Substitutions in a minibinder against BUB1

The target was BUB1, with this sequence: MFEAHMQSYKGDDPLGEWESYMRWVEENFPENKEYVTTLLEHLMKEFLDKKRYHNDPRFINYCLKFAECNSDLHQFFEFLYNHGIGTQAAPLYVAWAGHLEGQGERQHASAVFRRGIQNQAEPRELLQQQYRWFDSETPPSDAYLERQRFAL

The starting binder had this sequence: MSLLEKLQELLIALEFHMFVVKRHKGKMSPETYRKIMEALKNAIEIAKRLVAVAEKELEEEGGENN

Co-folded model of the target and the binder:
């Protein structure tokens, strides 16, 4: 069992062991989304309170995958940010701002981009490019449709 | 590891568990869900108070040593 393997694991990259297992599961059981989500919960429980992983790009990628399964994305992003989790990872701000933009919260999305730039989140090019696209666009049609959907 | 750090770890775990419980809402009765969420909210509030007490004590110790 993988969890028993991790209890006896003595190496210096336990997240790498989780990553290998997650990839194997996704390759061999792609239709079992509930099992993958359960593994994401366990992965997050294992690493979320460990500061050394708070800006590890691999860990942040799994946090964002978990966020896709969550109905309270804004609260989840705030939870991560307030504890310093992912604050140096550009993907956090891109995902967070994208969610806010989809909710029609354009000023808040802009502030999230600026937070990421101020914190020098990496890759910087990703964040700057996404912010330039955001700043240069008229409100997206998807954001308008999203608001009309919730207004029904 | 310091007491403050252990309390911060506890707070993070409790807050994350709220998101986990929300994901499993459909697997429990509305009454059970409400009771669990209320208990978690209370536990989180207590943990926040404990963190604040530990932070204040650390500041006072640091100030006396400076």
């Amino acid at each position: 069992m993988f969890e028993a393997h991790m209890q006896s694991y003595k190496g210096d990259d336990p997240l790498g062991e989780w990553e290998s297992y997650m990839r194997w599961v996704e390759e061999n059981f792609p239709e079992n989304k509930e099992y993958v989500t359960t593994l994401l919960e366990h992965l997050m429980k294992e690493f979320l309170d460990k500061k050394r992983y708070h800006n590890d790009p691999r860990f942040i990628n799994y946090c964002l995958k978990f966020a896709e399964c969550n109905s309270d994305l804004h609260q989840f992003f705030e939870f991560l940010y307030n504890h310093g989790i992912g604050t140096q990872a550009a993907p956090l701000y891109v995902a967070w701002a994208g969610h806010l933009e989809g909710q029609g919260e354009r000023q808040h999305a802009s502030a999230v981009f600026r937070r990421g730039i101020q914190n020098q989140a990496e890759p910087r090019e990703l964040l700057q490019q996404q912010y330039r696209w955001f700043d240069s666009e008229t409100p997206p049609s998807d954001a308008y449709l999203e608001r009309q959907r919730f207004a029904l | 590891m310091s007491l403050l750090e252990k309390l911060q770890e506890l707070l993070i775990a409790l807050e994350f568990h709220m998101f986990v419980v929300k994901r499993h809402k459909g697997k429990m009765s509305p009454e059970t869900y409400r009771k669990i969420m209320e208990a978690l909210k209370n536990a989180i509030e207590i943990a926040k108070r404990l963190v604040a007490v530990a932070e204040k004590e650390l500041e006072e110790e640091g100030g006396e040593n400076n």

Every structure here was predicted, and every verdict on binding was computed from those structures rather than measured.

Trial 1. Ala13His, in the binder's first helix, and Lys41Arg, in its second, came out ahead of the starting design in the prediction. Ala13 had made no lasting contact, whereas histidine reached the target's Lys45 and Asp49 and hydrogen-bonded to the aspartate. Binder position 41 stayed off the interface, so the histidine was the likelier cause, even though the binder's Ile12 lost touch with Asp49 and its His24 lost a hydrogen bond to the target's Glu41. This became the running best.

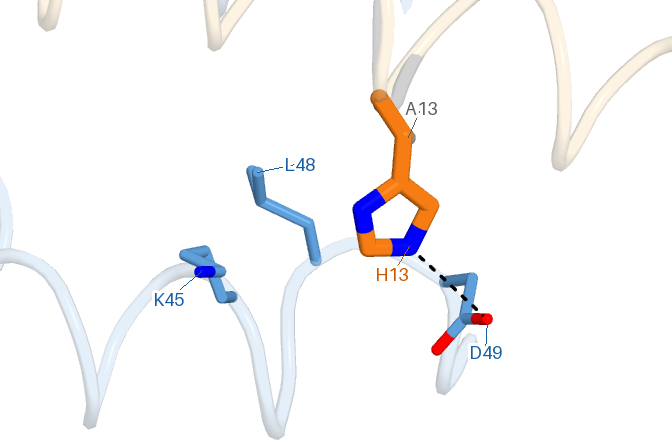
Ala13His beside the target's Lys45, Leu48 and Asp49, with the old side chain gray, the new one orange and target residues blue. Throughout, dashed lines are the polar contacts of just the one model drawn; some don't hold up in repeat predictions, and the text doesn't count them.

Trial 2. With Ile12Val and His17Glu in the first helix and Asn42Ile in the second, the binder was more likely to bind, by the model. His17 had only grazed the target's Lys45, but negatively charged glutamate formed a salt bridge with it, plausibly contributing to the gain. Valine kept isoleucine's contacts with the target's Leu48, Phe79 and His83, and binder position 42 remained uninvolved. Meanwhile the binder's His13 reached Leu48, and its His24 recovered the bond to Glu41. All three substitutions joined the running best.

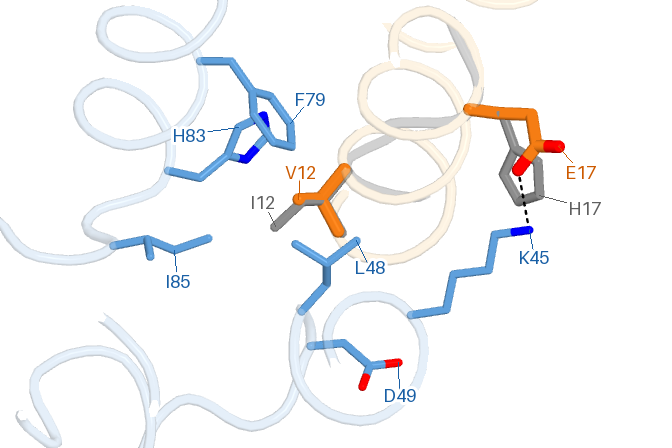
Ile12Val and His17Glu, with the target's Lys45, Leu48, Phe79 and His83.

Trial 3. Val12Ile and Phe19Leu, both in the first helix, came out behind the running best in the prediction. Isoleucine had the same partners as valine, and leucine, like phenylalanine, lay against the target's Gln75, Phe76 and Phe79. Leucine has no flat ring, however, and may have fitted that aromatic surface less well. Among other changes, the binder's Phe16 slipped away from Phe76. Neither substitution was kept.

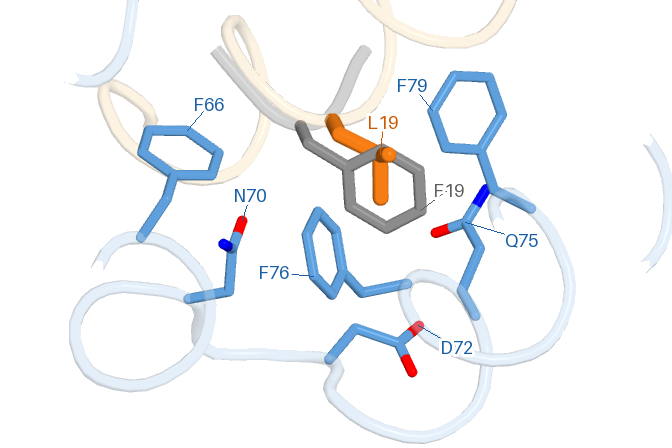
Phe19Leu among the target's Gln75, Phe76 and Phe79.

Trial 4. Phe16Ala with Phe19Gly left the binder far less likely to bind, by the model. Phe16, in the middle of the first helix, had nestled among the target's Met44, Lys45, Leu48, Phe66, Phe76 and Phe79, with Phe19 one turn along. Removing both rings presumably emptied the hydrophobic core of the interface, and glycine also tends to destabilize helices. The variant could not be placed reliably on the target and was dropped.

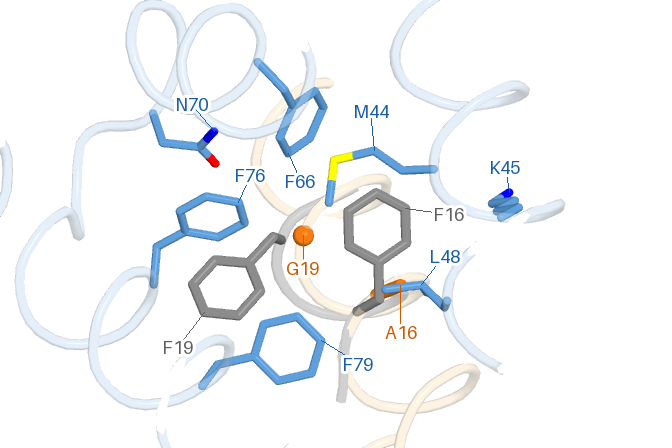
Phe16Ala and Phe19Gly laid onto the earlier design's pose, near the target's Met44, Leu48, Phe66, Phe76 and Phe79.

Trial 5. Glu15Ser and Phe19His fell far behind in the prediction. Serine still touched the target's Phe79, but the short side chain lost glutamate's hydrogen bond to the target's His83. Histidine kept phenylalanine's neighbors while putting a smaller, polar ring against Phe76 and Phe79, probably a poor match for that greasy surface. The binder's His13 also let go of the target's Lys45. The running best stood.

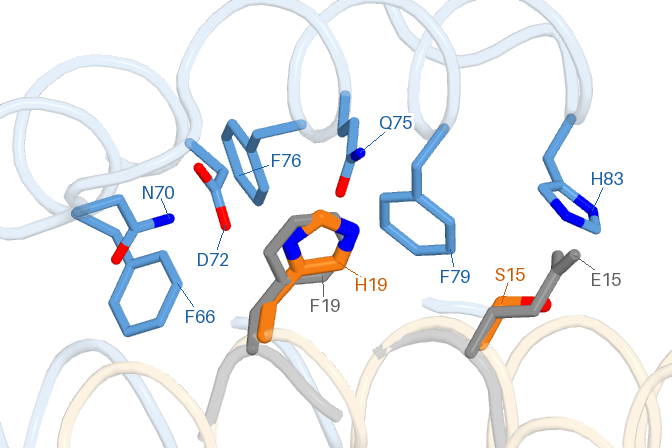
Phe19His and Glu15Ser, with the target's Gln75, Phe76, Phe79 and His83.

Trial 6. Combining Phe16Val, Phe19Val and Lys27Glu made binding much less likely, by the model, and the variant was discarded. No trustworthy complex emerged, so the explanation rested on the old contacts. Valine is hydrophobic, but probably too short to fill the space of either ring. Lys27, in the loop after the first helix, had formed a salt bridge with the target's Glu34, which a glutamate would be expected to repel.

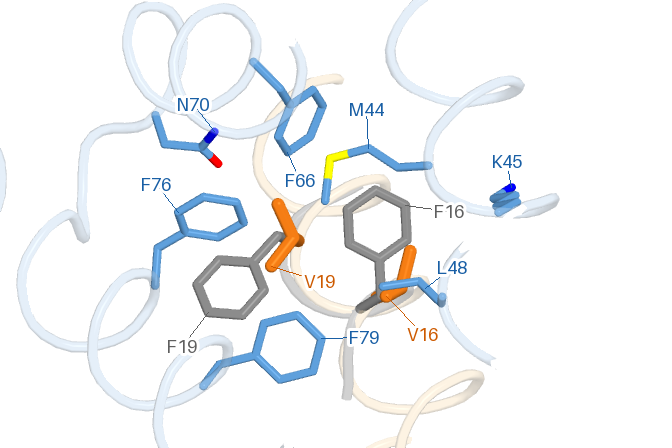
Phe16Val and Phe19Val laid onto the earlier design's pose, near the target's Met44, Leu48, Phe66, Phe76 and Phe79.

Trial 7. Leu11Lys, Glu17Leu and Lys22Arg, all along the first helix, came out behind in the prediction and were not kept. Lysine only brushed the target's His83, where Leu11 had rested. Uncharged Leu17 lost the salt bridge to the target's Lys45. Arg22 exchanged the salt bridge with the target's Asp72 for a hydrogen bond to its Gln75. With so much altered, no single loss could be blamed.

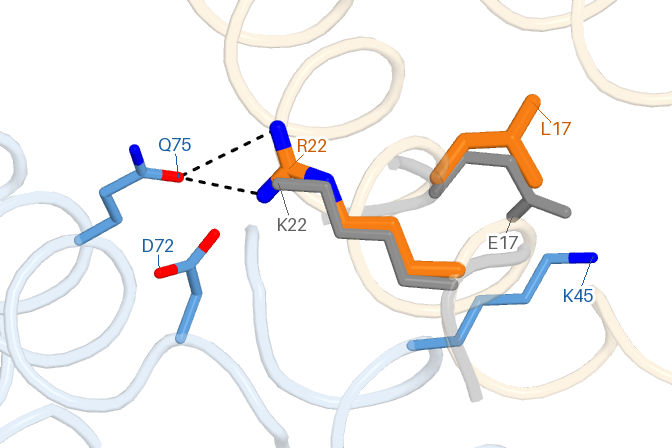
Lys22Arg and Glu17Leu, with the target's Lys45, Asp72 and Gln75.

Trial 8. Val12Ala with Lys22His was about as likely to bind as the running best, by the model. Alanine still touched the target's His83 but fell short of Leu48 and Phe79. His22 gave up the salt bridge to the target's Asp72 and hydrogen-bonded to its Ser71. Neither side-chain bulk at binder position 12 nor that salt bridge therefore seemed essential, although new contacts may have offset the losses. The running best was unchanged.

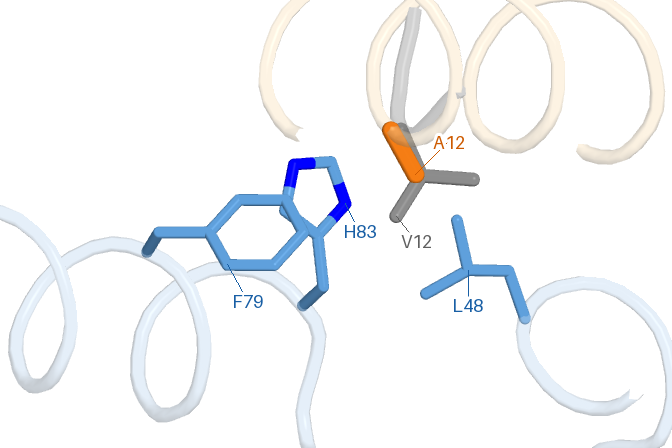
Val12Ala beside the target's Leu48, Phe79 and His83.

Trial 9. The prediction put Glu17Gln, Phe19Leu and Val20Arg far behind. Neutral glutamine lost the salt bridge to the target's Lys45, and leucine no longer reached the target's Phe76. Val20 had lain against the target's Glu41, and arginine formed a salt bridge there, but brought its positive charge close to Lys45. The whole binder shifted, breaking its salt bridges from Lys22 to Asp72 and from Arg23 to Glu34. The new ion pair apparently could not make up for all this, and nothing was kept.

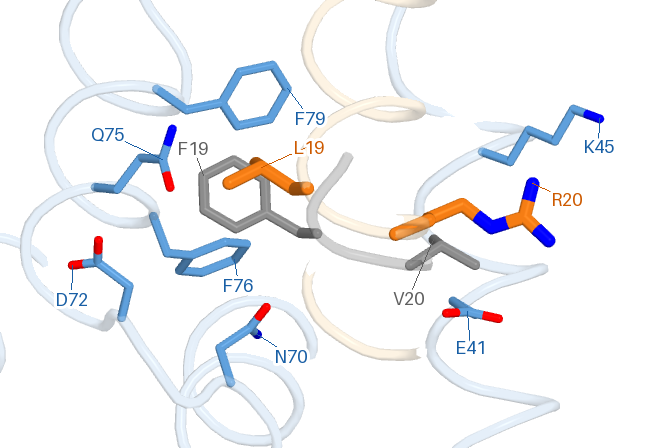
Phe19Leu and Val20Arg, with the target's Glu41, Lys45, Phe76 and Phe79.

Trial 10. Glu9His and Glu15Phe made the binder less likely to bind, by the model. Histidine, early in the first helix, stayed against the target's Asp49 and removed glutamate's like-charge pairing with it, which should if anything have helped. Phe15 retained contact with the target's Phe79 but could not hydrogen-bond to His83, and the binder's Leu11 also lost hold of that histidine. Position 15 was thus the likelier culprit. Both substitutions were dropped.

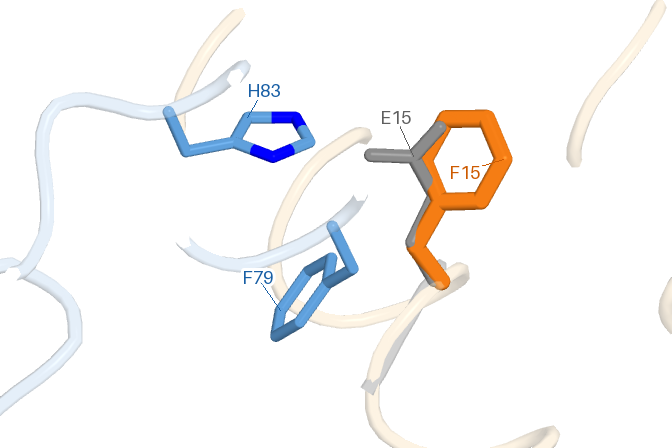
Glu15Phe beside the target's Phe79 and His83.

Trial 11. Leu11Asn, Phe16Leu and Arg23Lys came out behind in the prediction and were set aside. Polar asparagine hardly met the target's His83. Leu16 preserved most of phenylalanine's contacts but missed the target's Phe76. Near the end of the first helix, Arg23 had lain against the target's Thr37 and formed salt bridges with its Glu34 and Glu41. Lysine kept the charge but neither bridge, perhaps because it lacks arginine's reach and broad, forked tip.

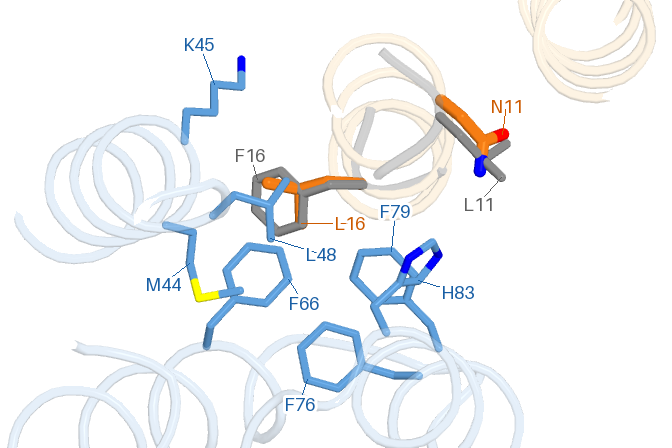
Phe16Leu and Leu11Asn, with the target's Met44, Leu48, Phe66, Phe76, Phe79 and His83.

Trial 12. By the model, Phe16Tyr, Glu17Met and Phe19Tyr were far less likely to give binding, and none was retained. The prediction settled on no dependable arrangement. Tyrosine keeps the ring but adds a hydroxyl, which needs room and a polar partner that the snug sites around the target's Phe76 and Phe79 may not have offered. Methionine also removed the charge that had paired with the target's Lys45.

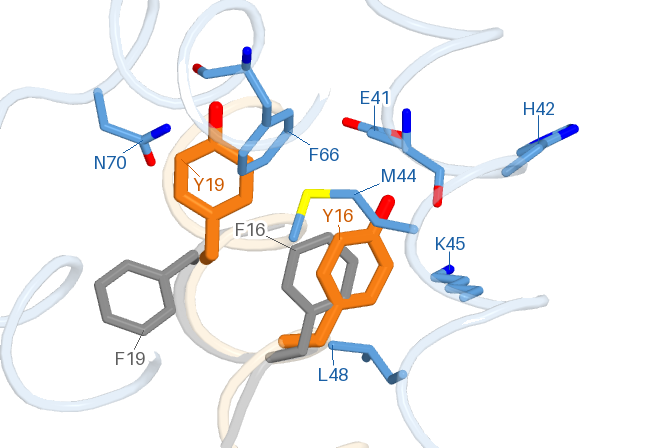
Phe16Tyr and Phe19Tyr laid onto the earlier design's pose, near the target's Met44, Lys45, Leu48 and Phe66.

Trial 13. Leu11Ile with Val12Leu came out roughly level in the prediction. Isoleucine loosened the contact with the target's His83, while the longer Leu12 kept valine's partners and reached the target's Asp49 as well. These neighboring binder positions appeared to tolerate an exchange of one aliphatic side chain for another. The running best stayed in place.

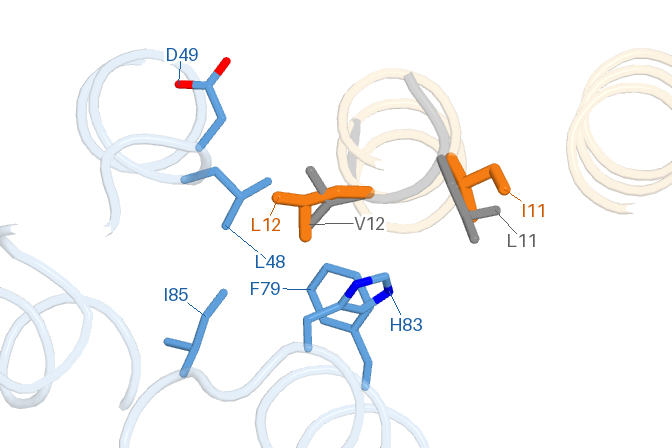
Val12Leu and Leu11Ile, with the target's Leu48, Asp49, Phe79 and His83.

Trial 14. With Glu15Lys and Lys22Arg, binding was less likely, by the model. This time Arg22 held the salt bridge with the target's Asp72. Lys15 still lay along the target's Phe79 but lost the hydrogen bond to His83, and the binder's Leu11 came away from that residue too. As with serine and phenylalanine, the result suggested that position 15 needed glutamate's ability to reach His83 and accept a hydrogen bond. The pair was not carried forward.

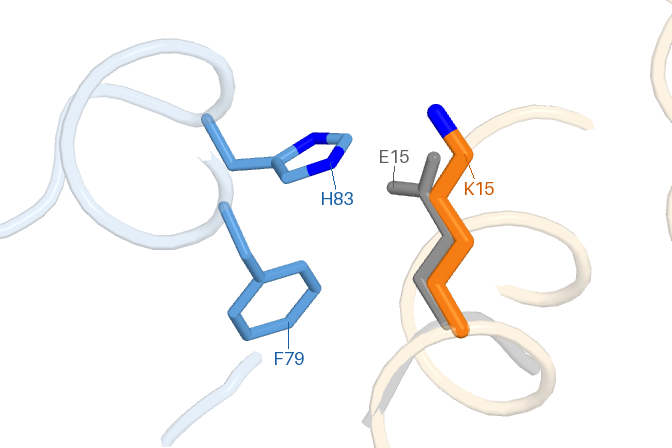
Glu15Lys beside the target's Phe79 and His83.

Trial 15. Val20Ser and Lys22Leu fell behind in the prediction. Serine replaced valine's nonpolar contact with the target's Glu41 by a hydrogen bond, but the binder's His24 lost its own bond to Glu41, and its His13 lost the one to Asp49. Leucine only skimmed the target's polar loop from Asn70 to Asp72. Since histidine had been tolerated at position 22 without a salt bridge, poor polar pairing overall was a better guess than the lost charge alone. Both were dropped.

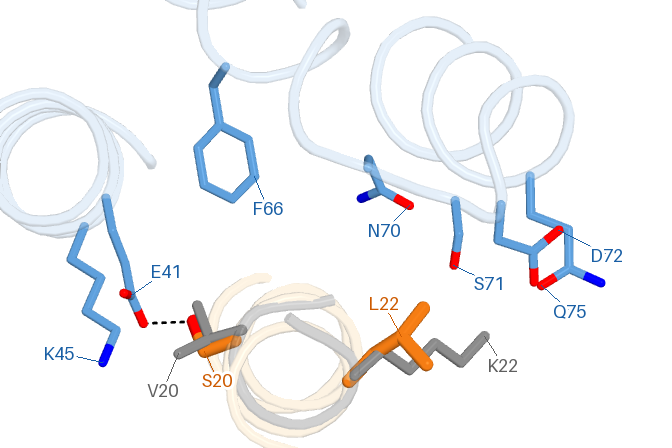
Val20Ser and Lys22Leu, with the target's Glu41, Asn70, Ser71 and Asp72.

Trial 16. His13Arg with Phe19Leu was less likely to bind, by the model, and was not kept. Arginine formed a salt bridge with the target's Asp49 and a hydrogen bond to the backbone of its Lys45, but gave up histidine's close fit against Lys45, Leu48 and Asp49. Leu19 kept phenylalanine's neighbors, yet the binder's Phe16 again parted from the target's Phe76. Because the other Leu19 variants had also trailed, arginine's own effect remained unclear.

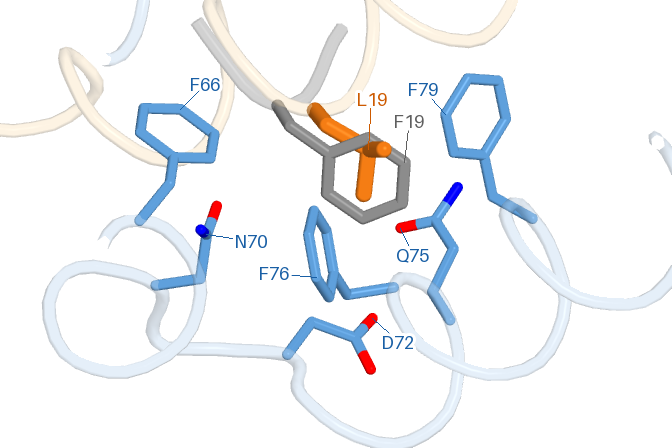
Phe19Leu among the target's Gln75, Phe76 and Phe79.

Trial 17. Glu9Tyr, Val12Met and Phe16Ile came out behind in the prediction and were dropped. Tyrosine stayed against the target's Asp49 without the charge repulsion, and methionine kept valine's partners. Isoleucine, however, held only the target's Leu48 and Phe79, losing Met44, Lys45, Phe66 and Phe76. An underfilled pocket around binder position 16 was the most plausible explanation.

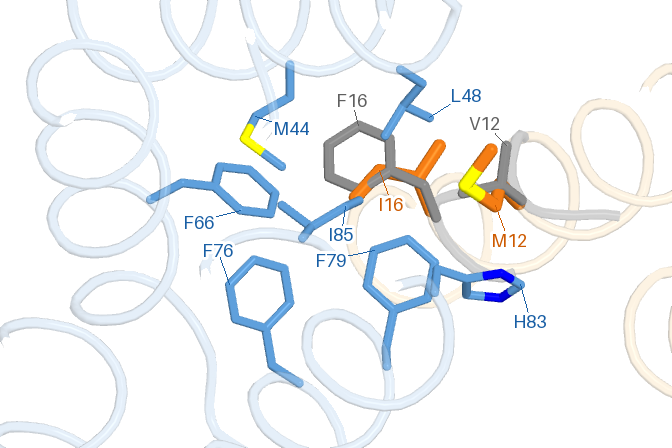
Phe16Ile and Val12Met, with the target's Met44, Leu48, Phe66, Phe76, Phe79 and His83.

The best design overall came from trial 2 and carried Ile12Val, Ala13His, His17Glu, Lys41Arg and Asn42Ile. It was more likely to bind than the starting design, by the model, and its interface was predicted with confidence. Its sequence was: MSLLEKLQELLVHLEFEMFVVKRHKGKMSPETYRKIMEALRIAIEIAKRLVAVAEKELEEEGGENN

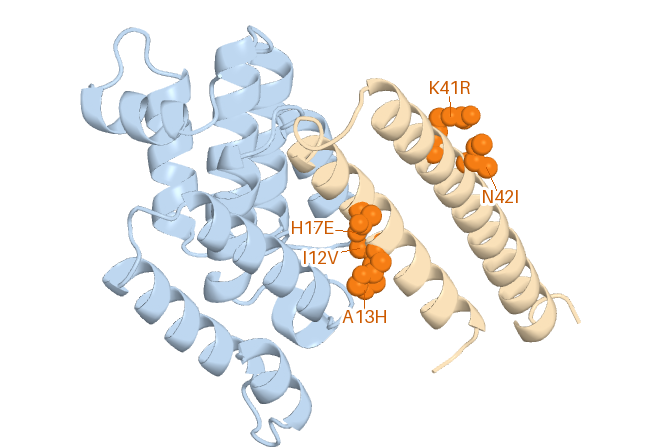
The whole final complex, with the target pale blue, the binder pale orange and side chains that differ from the start as orange spheres.

For this target, the predictions favored a helix anchored by phenylalanines at binder positions 16 and 19, covering the hydrophobic patch formed by the target's Met44, Leu48, Phe66, Phe76 and Phe79. Every variant that changed either ring fell behind, though none changed one in isolation.

Around that core, they favored polar partners. The binder's His13 met the target's Asp49, Glu15 met His83, Glu17 met Lys45, and Arg23 spanned Glu34 and Glu41, supported by its neighbors His24 and Lys27. Aliphatic side chains suited binder positions 11, 12 and 20, with position 12 forgiving in size, while position 22 accepted lysine or histidine. By the model, the things to avoid were smaller or more polar anchors, including tyrosine, the loss of glutamate at position 15 or 17, and new positive charge at position 20, close to the target's Lys45.